The binder covers a surface of a RelE/ParE family toxin from Collinsella tanakaei, part of a type II toxin-antitoxin system. Here, strands bearing positively charged side chains lie beside a hydrophobic patch and the target's C-terminal tail.

Target sequence: MSWKVRASAAFWATVRPFKMAYPEREYLAIIKTIREAITELEQYGCVRETGWSEHRLAESPFDDGNHFEFHIHDDDVLVVYFKRTSNRTIRMVGVYSHSTIPSN

Starting binder sequence: SKKEILKALDKRERRIKKKQKKVEREMNKVEAAPRADPEGSNKKKYQNEYFRVSQKYEDFQEEIDEIREAKAALRAQ

The binder is a 77-residue minibinder that meets the target with its second helix. All structures and binding effects here are computed, not measured, and may be mistaken. Each round makes substitutions in the reference, meaning the best binder so far.

## Round 1

What does Asn48→Ser/Gln55→Thr do to the starting design?

It ranks lower, and the complex can no longer be modelled reliably. In the second helix, Asn48 hydrogen-bonds to the backbone of target Ser103, and Gln55 to target His67 and Arg91. Serine and threonine are still polar but may be too short to reach these partners. The starting design remains the reference.

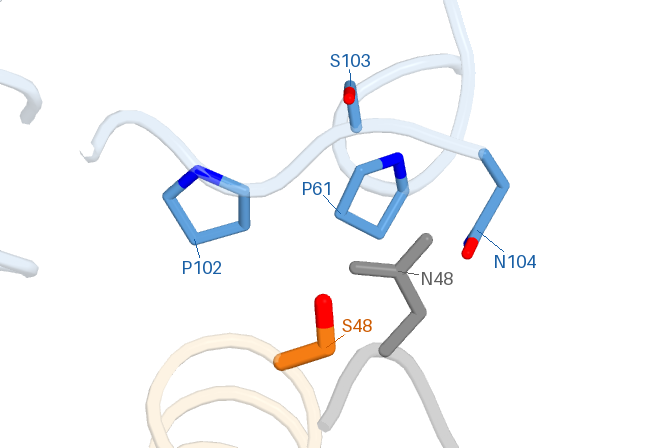
Asn48→Ser near target Pro102, Ser103 and Asn104, with the old side chain gray, the new one orange and target residues blue. The close-ups each come from a single predicted structure, whose polar contacts are dashed; the discussion ignores those that don't recur across predictions.

## Round 2

How does Lys22→Gln/Asp37→Asn compare?

Predicted affinity is essentially unchanged. Position 22 is in the first helix and position 37 in a loop, and neither keeps contact with the target before or after. Removing these opposite charges offers no evident benefit, so the reference stays.

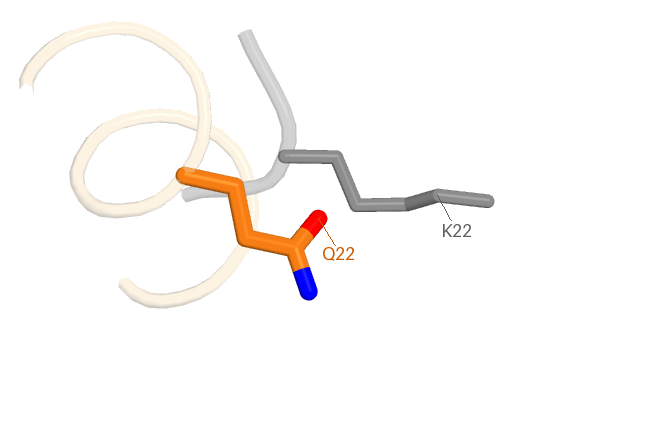
Lys22→Gln, with no target residue close enough to be drawn.

## Round 3

What follows from Asp10→Ser/Glu62→Asp?

Predicted affinity rises sharply. Glu62, in the second helix, forms salt bridges with target Arg84 and Arg91 and rests against Arg6. The shorter Asp62 keeps those bridges and adds one to Arg6. The binder's Glu58 also gains a backbone hydrogen bond with target Arg6, and its Glu69 settles against target Lys4.

Aspartate plausibly fits the arginine cluster better, although the effect cannot be separated from that of Ser10, which lies away from the target in the first helix. Both substitutions are carried forward.

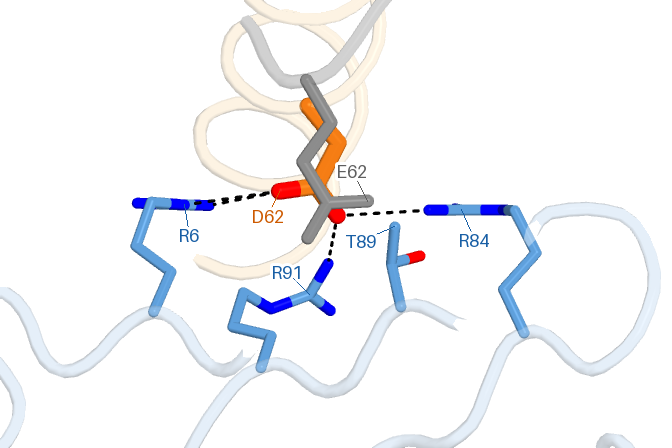
Glu62→Asp among target Arg6, Arg84 and Arg91.

## Round 4

Where does Phe51→Leu/Glu58→Ala/Glu66→Arg leave the design?

It ranks far lower, with no dependable binding arrangement. In the reference's second helix, Phe51 nestles against target Pro61, Phe62, Val93 and Pro102, Glu58 pairs with target Arg6, and Glu66 grazes target Asn87. Leucine offers less hydrophobic surface, alanine removes an acid, and arginine brings positive charge to a basic region. Any of these could contribute, and none is kept.

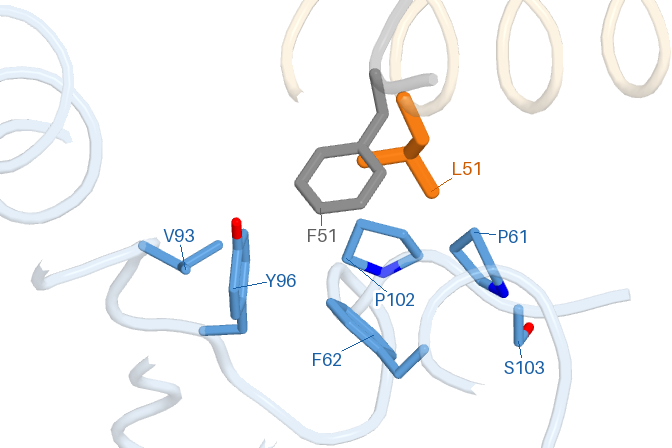
Phe51→Leu laid onto the earlier design's pose, near target Pro61, Phe62, Val93 and Pro102.

## Round 5

What is the effect of Phe51→Trp/Asp62→Gln?

The pair is expected to reduce affinity greatly, and the binder's placement becomes uncertain. Tryptophan is aromatic but may be too bulky for the patch Phe51 occupies. Neutral glutamine cannot reproduce the salt bridges from Asp62 to target Arg6, Arg84 and Arg91. The reference is unchanged.

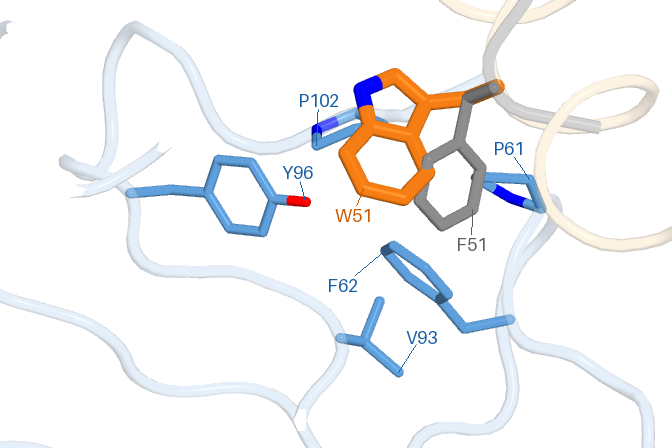
Phe51→Trp beside target Pro61, Phe62, Val93 and Tyr96.

## Round 6

How does the binder fare with Asn48→Gly/Gln55→Met?

It is predicted to bind much worse, and no convincing complex emerges. Asn48 hydrogen-bonds to the target's tail at Ser103 and Asn104, and Gln55 to target Arg91. Glycine has no side chain and tends to loosen helices, while methionine is a poor hydrogen-bond partner. As in round 1, these amides seem useful, though the two are not tested separately. The variant is dropped.

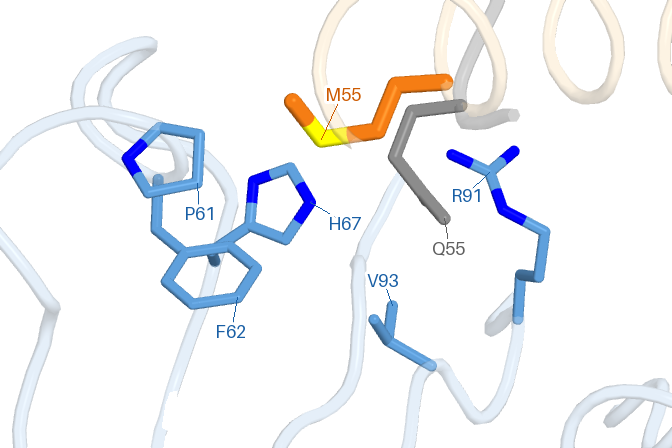
Gln55→Met near target His67, Arg91 and Val93.

## Round 7

What happens with Tyr46→Leu/Asp65→Asn/Glu69→Asp, all in the second helix?

Predicted affinity rises. Asp69 preserves the salt bridge that Glu69 makes with target Lys4. Asn65 gives up the bridge from Asp65 to target Arg6 and only brushes that residue, while position 46 has no lasting target contact in either form. These contacts do not explain the gain, but they suggest that a charge at 65 is dispensable. This variant becomes the reference.

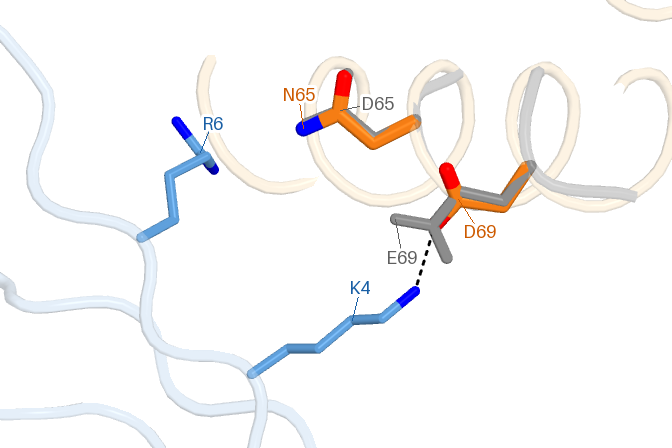
Glu69→Asp and Asp65→Asn beside target Lys4 and Arg6.

## Round 8

How does Pro34→Ser/Glu66→Asp affect the ranking?

The design ranks higher. Asp66 retains the hydrogen bond that Glu66 makes with target Asn87 and adds a salt bridge to target Arg84. The binder's Asp62 now leans against Arg84 without bridging to it, so the acids divide the arginines between them.

That arrangement may be more favorable, though position 34, in the first helix and clear of the target, could also contribute. Both substitutions join the reference.

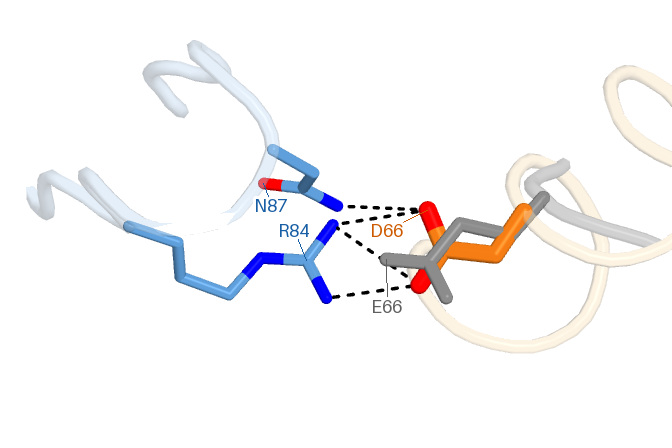
Glu66→Asp next to target Arg84 and Asn87.

## Round 9

What comes of Phe51→Met/Asp59→Phe?

Predicted affinity falls steeply, leaving no trustworthy model of the complex. Methionine is hydrophobic but flexible, and lacks the flat ring that Phe51 presents to the target's patch. Phenylalanine at 59 cannot replace the salt bridge from Asp59 to target Arg91. Either loss could matter, and the reference stands.

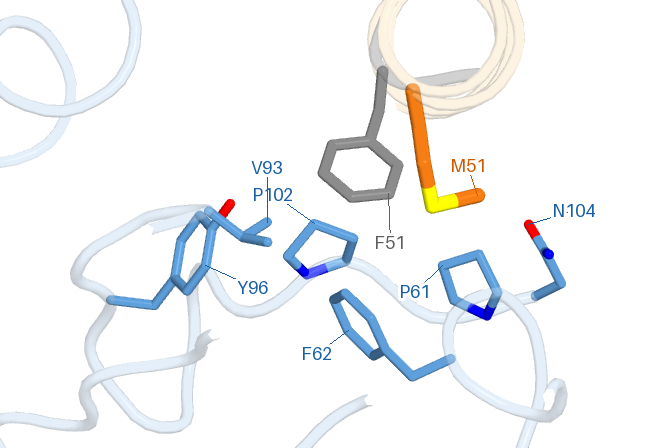
Phe51→Met laid onto the earlier design's pose, near target Pro61, Phe62, Val93 and Pro102.

## Round 10

Which way does Gln61→Leu/Asp69→Ser move the prediction?

The variant is predicted to bind worse. Leu61 lies against target Arg6 much as Gln61 does, but Ser69 only skims target Lys4, where Asp69 forms a salt bridge. Losing that charge pair is the likelier cause, although leucine may play a part. Neither substitution is retained.

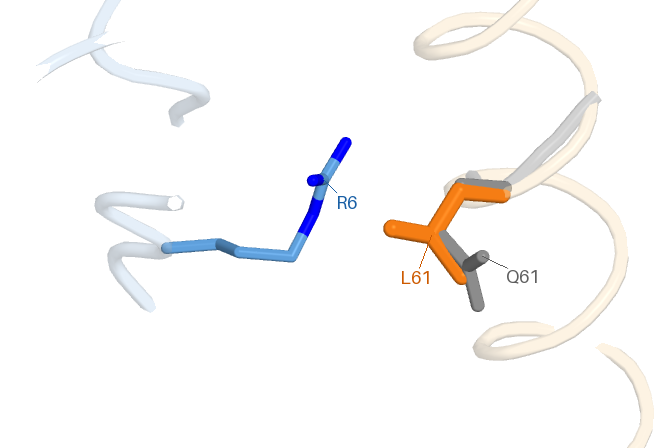
Gln61→Leu alongside target Arg6.

## Round 11

What is expected of Phe51→Tyr/Gln55→Arg/Glu58→Arg?

This variant ranks much lower, and its position on the target is unresolved. Tyrosine adds a hydroxyl to the ring that covers the hydrophobic patch. Gln55 normally hydrogen-bonds to target Arg91, while Glu58 engages target Arg6, Ser8 and Arg91. Arginines at these binder positions would probably be repelled, so tyrosine's own effect cannot be judged. The reference stays.

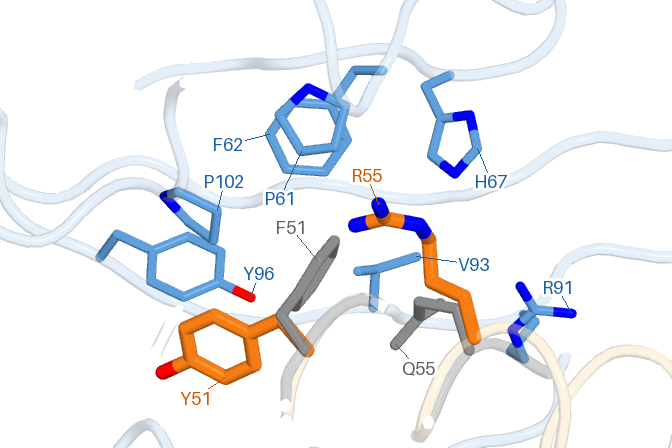
Phe51→Tyr and Gln55→Arg laid onto the earlier design's pose, near target Phe62, His67, Arg91 and Val93.

## Round 12

How does Phe51→Glu/Arg52→Phe/Asp62→Glu turn out?

A large drop in affinity is predicted, with no reliable docking. Glu51 would put a charge on the hydrophobic patch, which is usually costly. Arg52 makes only glancing contact with target Asn104, so phenylalanine there has little direct contact to disrupt. Glu62 keeps its charge but undoes the shortening from round 3. All three are discarded.

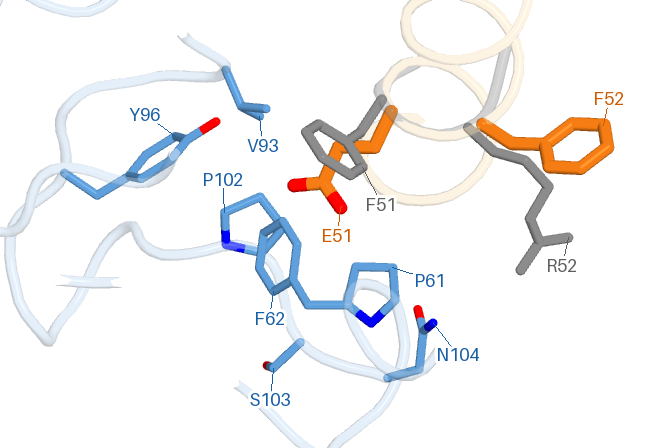
Phe51→Glu and Arg52→Phe laid onto the earlier design's pose, near target Pro61, Phe62, Val93 and Asn104.

## Round 13

What does Lys44→Glu/Gln61→Ser/Asp66→Leu bring?

It is expected to reduce affinity substantially, and the modelled interface is too uncertain to read. In the reference's second helix, Lys44 hydrogen-bonds to target Ser103, Gln61 rests on target Arg6, and Asp66 links target Arg84 and Asn87. Reversing the first residue's charge, shortening the second and making the third nonpolar could weaken both ends of the interface. The reference is kept.

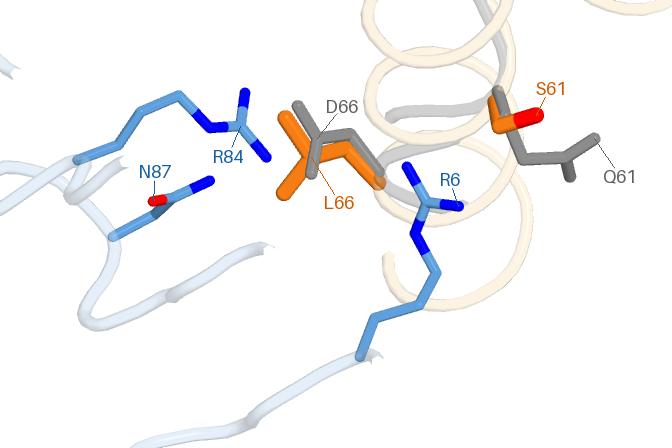
Asp66→Leu and Gln61→Ser laid onto the earlier design's pose, near target Arg6, Arg84 and Asn87.

## Round 14

How does Glu58→Gln/Asp62→Glu measure against the reference?

It ranks far lower, with no well-defined complex. Glutamine matches the size of Glu58 but cannot form its salt bridge with target Arg6. Glu62 is one carbon longer than Asp62, which bridges target Arg6 and Arg91. Since the starting design accommodates Glu62, the neutralization of 58 or the combination may be responsible. Neither substitution goes forward.

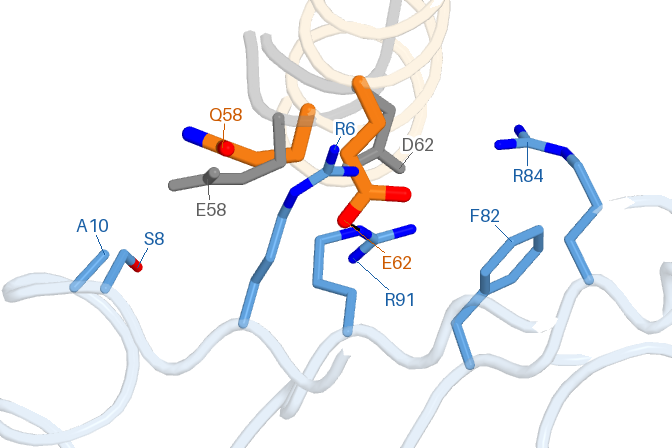
Asp62→Glu and Glu58→Gln near target Arg6, Ser8, Arg84 and Arg91.

## Round 15

What results from Phe51→Leu/Asn65→Gln/Asp66→Trp?

The design is predicted to bind far worse and cannot be placed with confidence. Leucine again removes the ring from the hydrophobic patch, and bulky tryptophan replaces the acid that pairs with target Arg84. Asn65 has only faint contact with target Arg6, making its replacement the least likely cause. The reference holds.

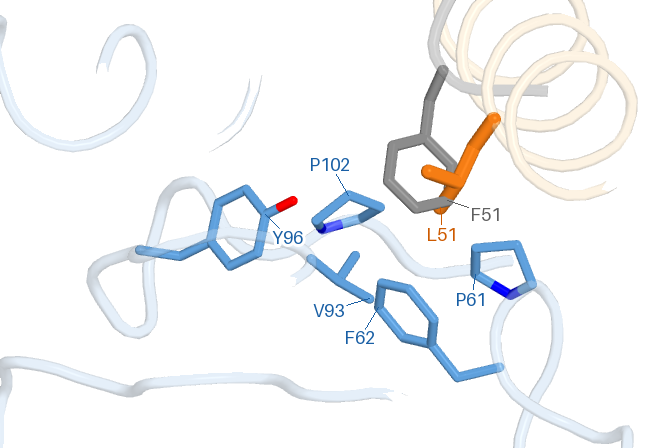
Phe51→Leu facing target Pro61, Phe62, Val93 and Pro102.

## Round 16

What does the prediction make of Gln61→Ala/Asp62→Gln/Asp66→Tyr?

Predicted affinity falls a long way, and no binding mode is credible. Alanine trims the side chain that lies along target Arg6. The other substitutions remove the acids serving target Arg6, Arg84 and Arg91, probably leaving that cluster short of countercharge. The variant is set aside.

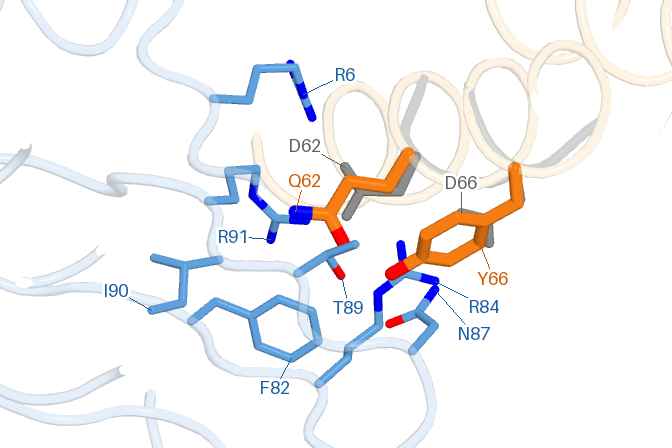
Asp62→Gln and Asp66→Tyr laid onto the earlier design's pose, near target Arg6, Arg84, Asn87 and Arg91.

## Round 17

What difference does Glu24→Lys/Pro38→Ala make?

The pair is expected to enhance affinity. Position 24, in the first helix, and position 38, in the loop, make no persistent target contact before or after, so contacts offer no explanation. An effect on the binder's own fold is possible. Both substitutions enter the reference.

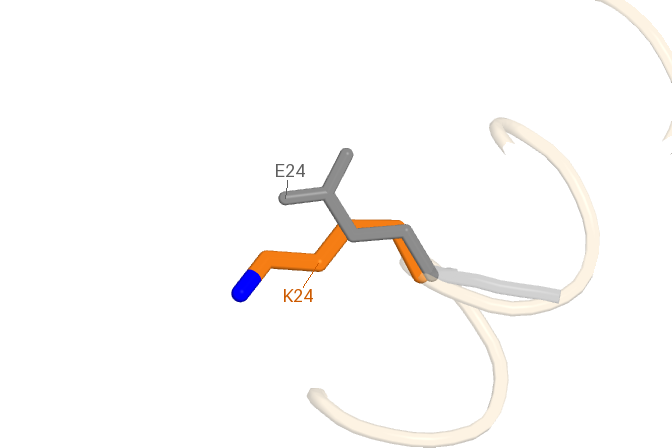
Glu24→Lys, with no target residue near enough to appear.

## Round 18

Where does Phe51→Ala/Asp62→Asn/Asn65→Met rank?

It ranks much lower, without a dependable model of binding. Alanine would leave the hydrophobic patch largely uncovered. Asparagine has the shape of Asp62 but lacks the charge for bridging target Arg6 and Arg91. Methionine replaces a residue with only marginal contact to target Arg6. The first two are the likelier causes, and the reference remains.

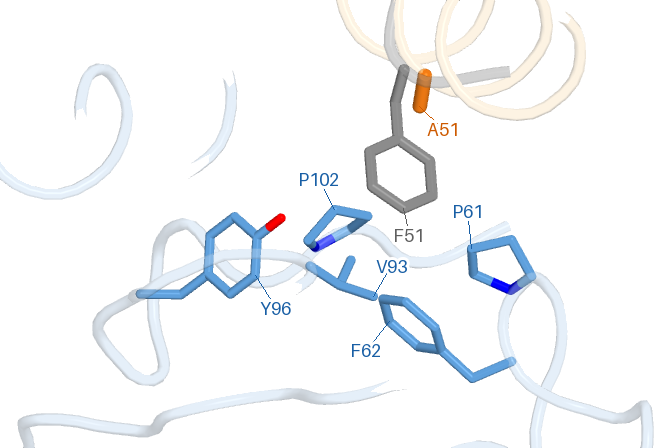
Phe51→Ala laid onto the earlier design's pose, near target Pro61, Phe62, Val93 and Pro102.

## The final design

The best design is the one from round 17, which ranks far higher than the start and has a confidently predicted interface. It carries Asp10→Ser/Glu24→Lys/Pro34→Ser/Pro38→Ala/Tyr46→Leu/Glu62→Asp/Asp65→Asn/Glu66→Asp/Glu69→Asp.

Final binder sequence: SKKEILKALSKRERRIKKKQKKVKREMNKVEAASRADAEGSNKKKLQNEYFRVSQKYEDFQDEINDIRDAKAALRAQ

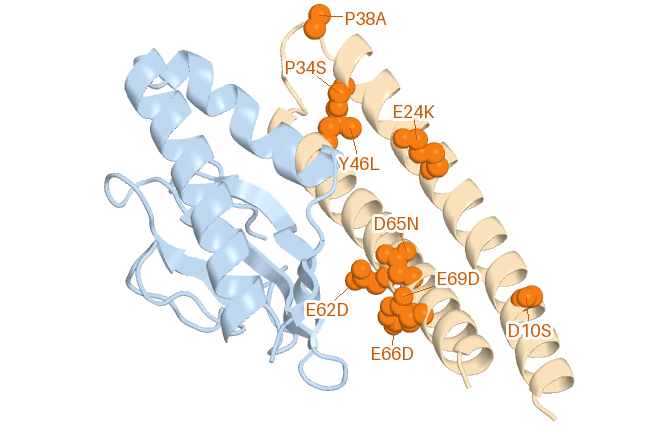
The whole final complex, with the target pale blue, the binder pale orange and side chains that differ from the start as orange spheres.

## What this target wants

The predictions favor a helix that presents acids to the target's basic strands. Binder Glu58 pairs with target Arg6, Asp59 with Arg91, Asp62 with both, Asp66 with Arg84, and Asp69 with Lys4. The short aspartate appears preferable to glutamate at 62, 66 and 69, although each arrives with other substitutions. Position 65 can do without a charge.

The predictions also favor phenylalanine at binder position 51, against target Pro61, Phe62, Val93 and Pro102. Every variant replacing it ranks far lower, but each alters another interface residue too. Binder Gln55 supplies a hydrogen bond to target Arg91, Gln61 rests along target Arg6, and Asn48 seems worth keeping near the target's tail.

On this evidence, the changes to avoid are neutralizing the acids that hold the final salt bridges, swapping them for hydrophobic side chains, placing positive charge opposite the target's arginines, and removing the phenylalanine from the hydrophobic patch.